The target was ThiS, a bacterial thiamine biosynthesis protein: MLISVNNQPVPFTSGSSLSSLLQELQFAEKKGIAIAVNQQIVPKSTWATYTLAENDKVTIIQATQGG

The starting binder was an antibody Fv, numbered sequentially along each chain: VH: EVQLLESGGGLVQPGGSLRLSCAASGFTFGSSAMGWVRQAPGKGLEWVSSILGGGSNTYYADSVKGRFTISRDNSKNTLYLQMNSLRAEDTAVYYCAKISNLNIIPVLDYWGQGTLVTVSS VL: DIQMTQSPSSLSASVGDRVTITCRASQYDGVPVNWYQQKPGKAPKLLIYSTSSLQSGVPSRFSGSGSGTDFTLTISSLQPEDFATYYCQQYYSGIWTFGQGTKVEIK

Folding the sequences together gives this model.
């Protein structure tokens, strides 16, 4: 199953949470992160239970990293 | 600057055990995932194991599952690989590598010099 | 599981030649690749990440491209210091898969 993260295709296990995705990509430990899925902000309090589906578009916004 | 220094390699008999260490400096160790990659003499690169920054998420190649354990001590900036039930096919140079998100998909951007493990009778 | 197949396994070329190394992934259309260089007796070094982005300090004669499951590393004008083995690599859900390597020898 594929999803998009910042316009990059990312394979993931169906039924995995947004929190699990962030851990696999090493974003769970980065500060100043906001997440949108399909252009809707997902509150941090719900990341552990937010289940991703095929072709979801995840946007990770990190305010403290330029570049 | 990022520095990774492996140690603990040596000669061991089949069925034996060995623990590798990797001393890290020049970055925030506890915020970075780490990995072990090995290379048998004259062969290509083979990923062995990786661990996320917090230490509770671990991954293993099928060839080492149940025999090797990756761990880390973030207070000592040190990565470990405990290798049990060693076999001749585990003979390789073992590299410690830093995992980074230079973009979204992780990459092994810094590598140590490696430590040689020889499993032989 | 992803398998990465590189072509050729080895090649010889002259200084100044254009060198092309290919890498094919067995699945997952459009997933990016990383490329590593390993000189004899040395640890691998990251060259290219996310298919086409050069790592800091890598000379501009190196470039990467690809689409679908087919990827290419190009050295536009081979230099003596480019004698090395090159590996492509993909990441999938905690699993790192390397190609078998391409050895580049300078004539």
């Amino acid at each position: 199953m594929l999803i998009s993260v910042n316009n990059q295709p990312v394979p993931f296990t169906s039924g995995s949470s947004l929190s699990s995705l962030l851990q696999e990509l090493q974003f769970a430990e980065k500060k100043g992160i906001a997440i949108a899925v399909n252009q809707q902000i997902v509150p941090k309090s719900t990341w552990a239970t937010y289940t991703l589906a095929e072709n979801d578009k995840v946007t990770i916004i990190q305010a403290t990293q330029g570049g | 600057e990022v520095q990774l220094l492996e140690s603990g390699g040596g000669l061991v008999q089949p069925g034996g055990s060995l623990r590798l260490s990797c001393a890290a400096s020049g970055f925030t160790f506890g915020s970075s995932a780490m990995g072990w990659v090995r290379q048998a003499p004259g062969k290509g690169l083979e990923w062995v194991s990786s661990i996320l920054g917090g230490g509770s998420n671990t991954y293993y190649a099928d060839s080492v599952k149940g025999r090797f354990t990756i761990s880390r001590d973030n207070s000592k900036n040190t990565l470990y690989l405990q290798m049990n039930s060693l076999r001749a096919e585990d003979t390789a140079v073992y590299y410690c590598a830093k995992i980074s998100n230079l973009n979204i998909i992780p990459v092994l951007d810094y590598w140590g010099q490696g430590t040689l493990v020889t499993v032989s009778s | 599981d992803i398998q990465m197949t590189q072509s050729p396994s080895s090649l010889s070329a002259s200084v100044g030649d254009r060198v092309t190394i290919t890498c094919r992934a067995s699945q997952y259309d459009g997933v990016p690749v990383n490329w590593y260089q390993q000189k004899p007796g040395k640890a691998p070094k990251l060259l290219i990440y996310s298919t086409s982005s050069l790592q800091s300090g890598v000379p501009s004669r190196f470039s990467g491209s690809g689409s679908g499951t087919d990827f290419t590393l190009t050295i536009s004008s081979l230099q003596p210091e480019d004698f090395a083995t090159y590996y492509c690599q993909q990441y999938y859900s905690g699993i790192w898969t390397f190609g078998q390597g391409t050895k580049v020898e300078i004539k």

The site spanned the target's N-terminal strands, strand residue Ile60, a helix ending at Leu25 and the loop beyond it. In the starting model, VH Ile104 of CDR-H3 lay against the target's Val5, Asn6, Leu25, Phe27 and Ile60. CDR-H1 and CDR-H2 reached the target's Gln23, Gln26 and Glu29, while VL met Pro11 and Glu24.

Every structure here, and every gain, loss or tie, was computed rather than measured. Each mutant was built on the incumbent, the best design up to that point, and compared with it. Binder residues are marked VH or VL, and unmarked residues belong to the target.

VH Asn101→Gln yielded a binder predicted to grip the target about as firmly as the incumbent. The asparagine had hydrogen-bonded to the Leu25 backbone and rested against Phe27 and Lys30. Glutamine, the same amide on a longer stem, preserved the bond and the Phe27 contact but traded Lys30 for Gln26. Nearby, VH Asn103 gained a hydrogen bond to Gln8, while VH Pro106 lost touch with Leu25. These changes apparently cancelled out, and the starting design stayed in place.

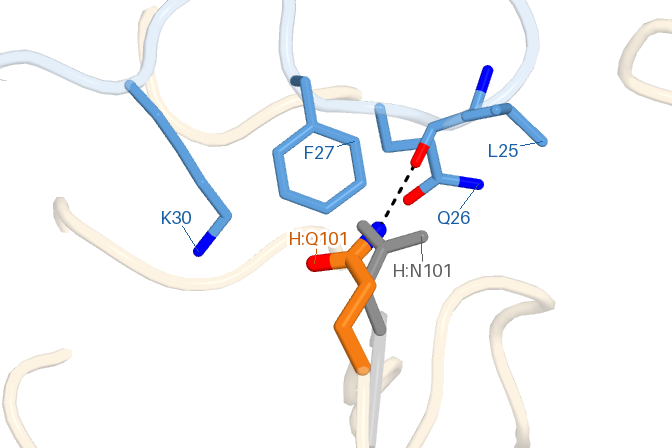
VH Asn101→Gln beside Leu25, Gln26, Phe27 and Lys30, with the old side chain in gray, the new one in orange and target residues in blue. Dashes in these pictures mark polar contacts in a single prediction; the text follows the consensus of the predictions, so the two can differ.

The mutant combining VH Asn57→Glu and VL Ser50→His had lower predicted affinity than the incumbent. The original residues had only grazed Gln23 and Gln8, respectively. The mutant could not be placed reliably on the target, so there were no new contacts to inspect, and neither substitution could be singled out.

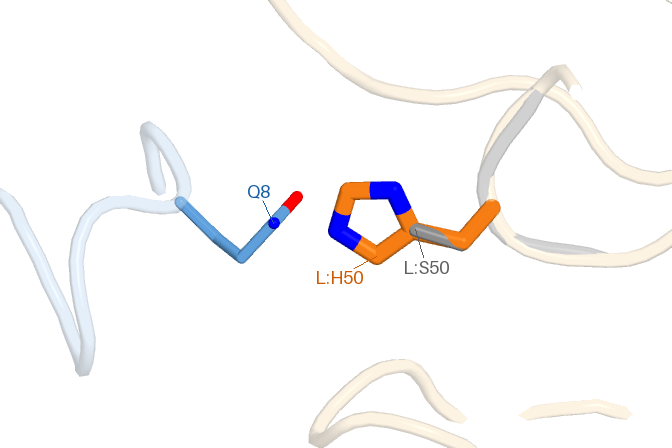
VL Ser50→His near Gln8, with the mutant laid onto the earlier design's pose.

With VH Asn101→Arg, predicted affinity worsened, and the binding pose became uncertain. Arginine can donate hydrogen bonds, but it is much longer than asparagine and positively charged. It may have fitted poorly against the Leu25 backbone, or been repelled by Lys30.

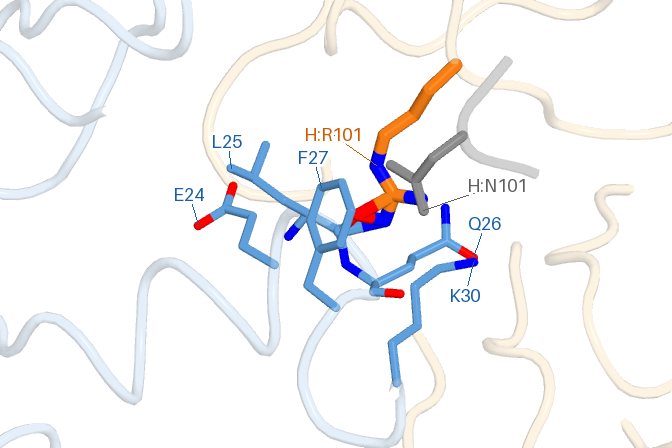
VH Asn101→Arg with the target's Glu24 through Phe27 and Lys30.

For VH Gly53→Tyr, the predicted outcome was a loss of affinity. The glycine had hydrogen-bonded to Glu29 through its backbone, and the mutant gave no dependable pose. Such a close approach plausibly left little room for a ring, or relied on glycine's unusual backbone freedom.

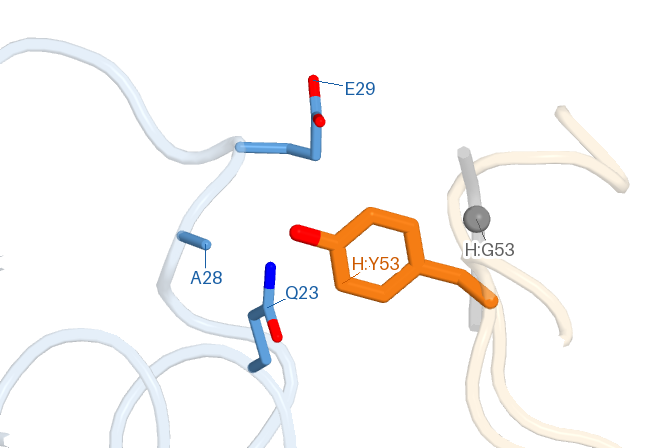
VH Gly53→Tyr near Gln23, Ala28 and Glu29.

Given VL Ser50→Ala, the antibody was expected to bind less well. This substitution removed only a hydroxyl from a residue that scarcely reached Gln8, yet the modelled complex became unreliable. The contacts did not explain the loss.

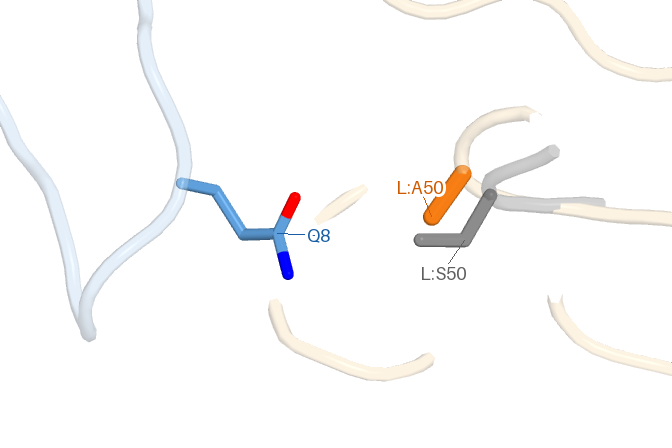
VL Ser50→Ala near Gln8.

The VH Pro106→His mutant performed worse than the incumbent in the predictions, with no clear binding pose. Proline had offered Leu25 a compact, nonpolar surface. Histidine is larger and more polar, and it may also have loosened a CDR-H3 shape that proline helped to hold.

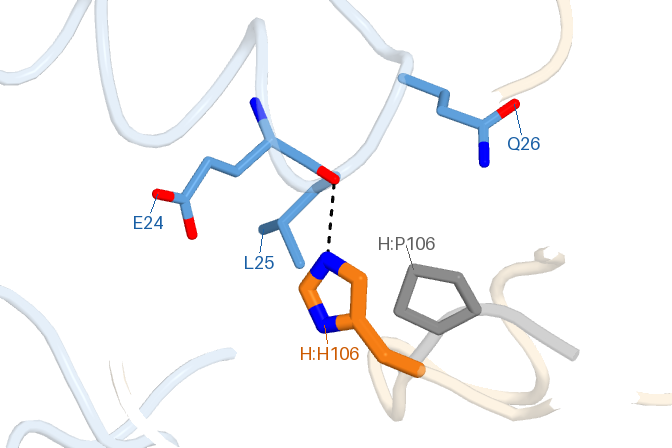
VH Pro106→His beside Glu24, Leu25 and Gln26.

VH Asn101→Ile produced a binder with a weaker computed grip and no trustworthy pose. Isoleucine's side chain cannot form the hydrogen bond that both asparagine and glutamine had made to the Leu25 backbone. Covering that polar group without giving it a partner was a plausible cost.

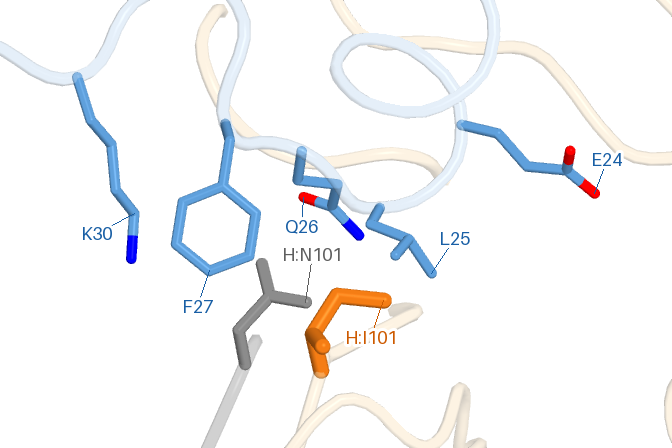
VH Asn101→Ile with Leu25, Gln26, Phe27 and Lys30.

The mutant carrying VH Ser32→Phe and VH Asn101→Phe had lower modelled affinity, and its placement was uncertain. The serine had lightly brushed Gln26 and Glu29, so both rings replaced small polar groups facing the same stretch of target. Crowding or loss of the Leu25 bond could have been responsible. None of these mutants had displaced the starting design.

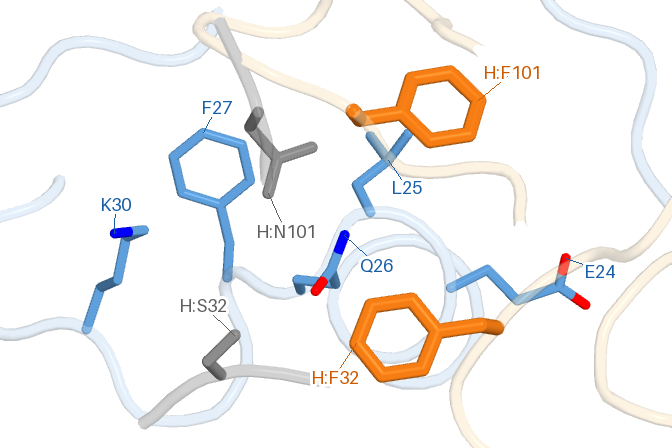
VH Ser32→Phe and VH Asn101→Phe, with Glu24 through Phe27 and Lys30.

With VH Asn101→Thr and VH Ile104→Phe together, predicted affinity improved. Threonine kept the hydrogen bond to the Leu25 backbone and leaned on Leu25 instead of Phe27 and Lys30. Phenylalanine gave up isoleucine's Leu25 contact but retained Val5, Asn6, Phe27 and Ile60, a mostly hydrophobic patch that may suit a broad ring.

Elsewhere, VH Asn103 gained a hydrogen bond to Gln8, and VL Tyr92 and VL Ser93 bonded to the backbones of Met1 and Thr13, respectively. VL Tyr91 lost its bond to the Glu24 backbone. Neither substitution was tested alone, so the credit went to the pair, and this mutant became the incumbent.

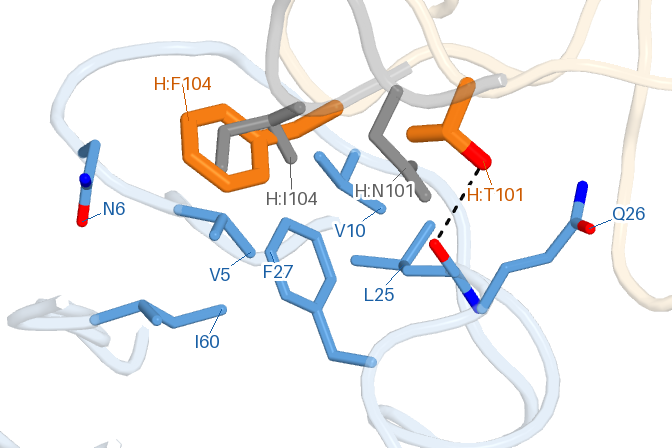
VH Asn101→Thr and VH Ile104→Phe among Val5, Asn6, Leu25, Phe27 and Ile60.

For VH Thr101→His with VL Gly30→Tyr, the prediction was a large loss of affinity, and no convincing pose emerged. Histidine's rigid ring might not have reached the Leu25 backbone as threonine's hydroxyl did. Equally, tyrosine might have crowded Leu2 and Pro9, which the glycine had just skimmed.

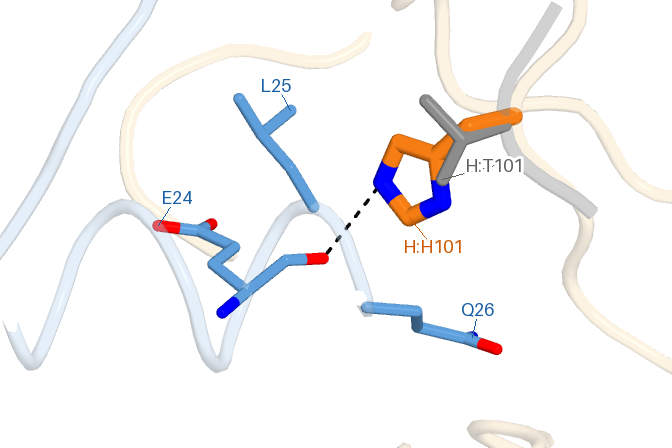
VH Thr101→His beside Glu24, Leu25 and Gln26.

Given VH Ile105→Leu, the antibody was expected to bind better. Isoleucine had hardly reached Pro9, whereas leucine settled against Val10, and VH Thr101 picked up a hydrogen bond to Gln26. The two isomers differ in where they branch, so shape rather than size probably made the difference. The leucine was carried forward.

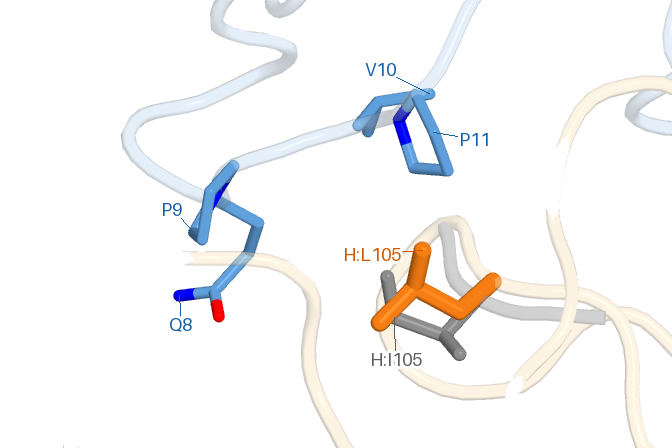
VH Ile105→Leu alongside Gln8, Pro9, Val10 and Pro11.

The mutant pairing VH Asn103→Tyr with VH Leu105→Tyr was predicted to perform far worse than the incumbent and could not be positioned with confidence. It replaced both the amide bonded to Gln8 and the leucine lying on Val10. Tyrosines may have been too bulky against this strand, though their separate effects remained unknown.

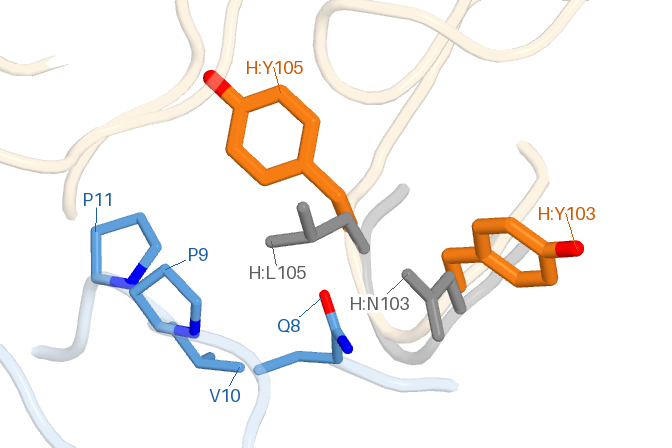
VH Asn103→Tyr and VH Leu105→Tyr alongside Gln8 through Pro11.

VH Asn57→Thr plus VH Leu105→Trp yielded a binder with a much weaker predicted grip and an unresolved pose. The asparagine had made only a glancing contact with Gln23, which left tryptophan's bulk beside Val10 as the more obvious suspect. However, both positions had now appeared in two losing pairs, so neither could be cleared.

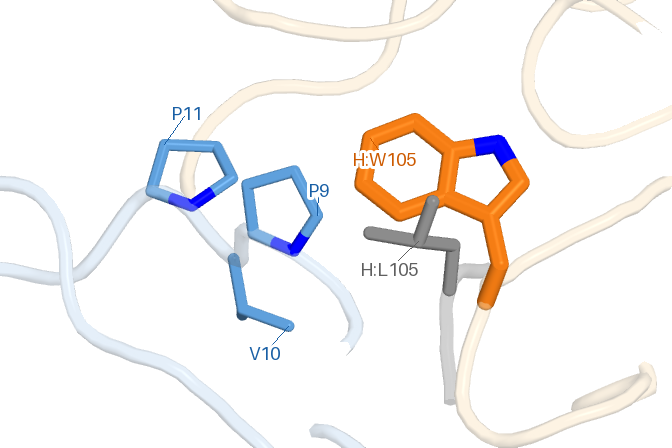
VH Leu105→Trp beside Pro9, Val10 and Pro11.

The VL Tyr92→Asp mutant had much higher predicted affinity than the incumbent. Aspartate stayed against Pro11 but gave up tyrosine's hydrogen bond to the Met1 backbone. Around it, VL Tyr28 gained contacts with Leu2 and Pro11, and VH Leu105 with Gln8. VH Asn103 lost its packing against Gln8, and VL Ser93 lost a hydrogen bond to Thr13. Removing the ring may have let neighboring residues sit closer, although the contacts did not fully explain so large a gain. This mutant took over as incumbent.

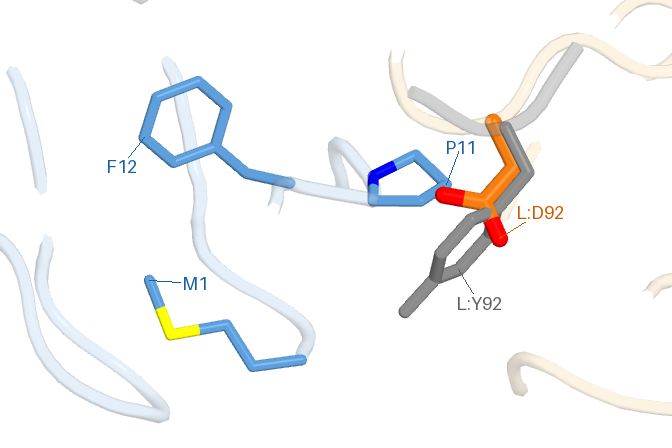
VL Tyr92→Asp near Met1, Pro11 and Phe12.

With VL Ser50→Asp, computed affinity worsened sharply, leaving no reliable pose. The serine still made only marginal contact with Gln8. Since the uncharged alanine had also lost ground, charge alone could not explain this position's sensitivity. Serine may have served a structural role that its target contacts did not reveal.

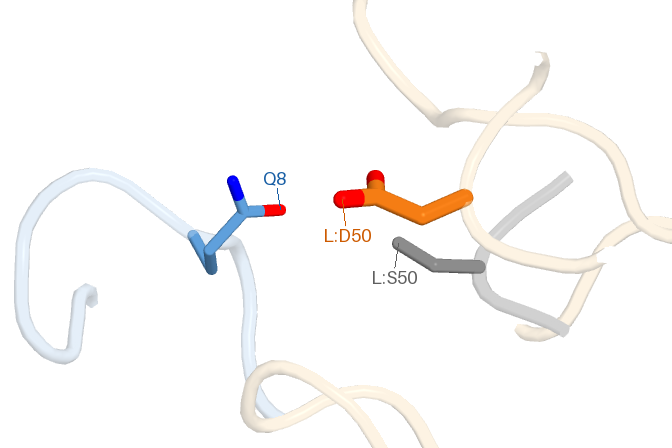
VL Ser50→Asp near Gln8.

For VL Tyr91→Glu, the predicted result was a steep loss of affinity, with the pose again in doubt. In the incumbent, the tyrosine both lay against Glu24 and hydrogen-bonded to it. Glutamate removed the ring and its hydrogen-bond donor, and probably brought like charges together.

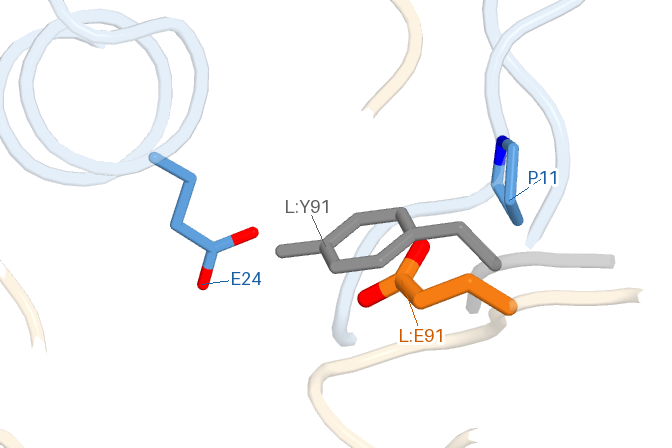
VL Tyr91→Glu near Pro11 and Glu24.

The best design overall carried VH Asn101→Thr, VH Ile104→Phe, VH Ile105→Leu and VL Tyr92→Asp. It had a confidently modelled interface and was predicted to bind far better than the starting antibody: VH: EVQLLESGGGLVQPGGSLRLSCAASGFTFGSSAMGWVRQAPGKGLEWVSSILGGGSNTYYADSVKGRFTISRDNSKNTLYLQMNSLRAEDTAVYYCAKISTLNFLPVLDYWGQGTLVTVSS VL: DIQMTQSPSSLSASVGDRVTITCRASQYDGVPVNWYQQKPGKAPKLLIYSTSSLQSGVPSRFSGSGSGTDFTLTISSLQPEDFATYYCQQYDSGIWTFGQGTKVEIK

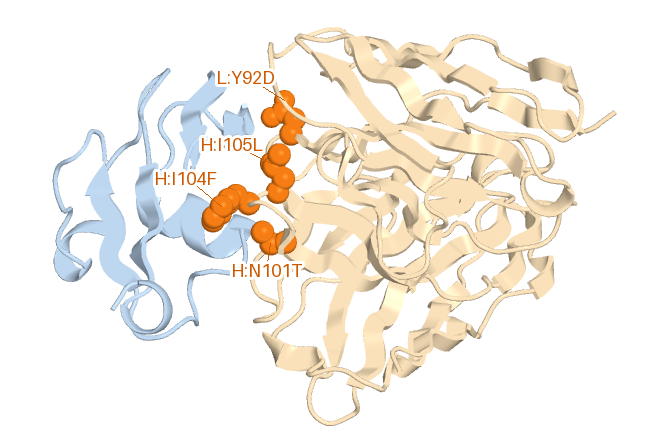
The final complex, with the target in pale blue, the binder in pale orange and side chains that differ from the start as orange spheres.

For this face of ThiS, the predictions favored a CDR-H3 that mixed hydrogen bonding with well-fitted nonpolar side chains. VH position 101 suited a modest, uncharged hydrogen-bond donor facing the Leu25 backbone, such as threonine, asparagine or glutamine. Phenylalanine at VH 104, introduced together with the threonine, covered the patch around Val5, Phe27 and Ile60. Leucine at VH 105 met Val10, flanked by VH Asn103 bonding to Gln8 and VH Pro106 resting on Leu25. On VL, the models favored the short aspartate at 92 beside Pro11 and the tyrosine at 91 against Glu24, with VL Tyr28 and VL Val31 also covering Pro11.

The predictions argued against arginine or isoleucine at VH 101, an acid facing Glu24 from VL 91, and replacing VH Gly53, VH Pro106 or the inconspicuous VL Ser50. Rings at VH 101, 103 and 105 also looked unfavorable, though that evidence came only from paired substitutions.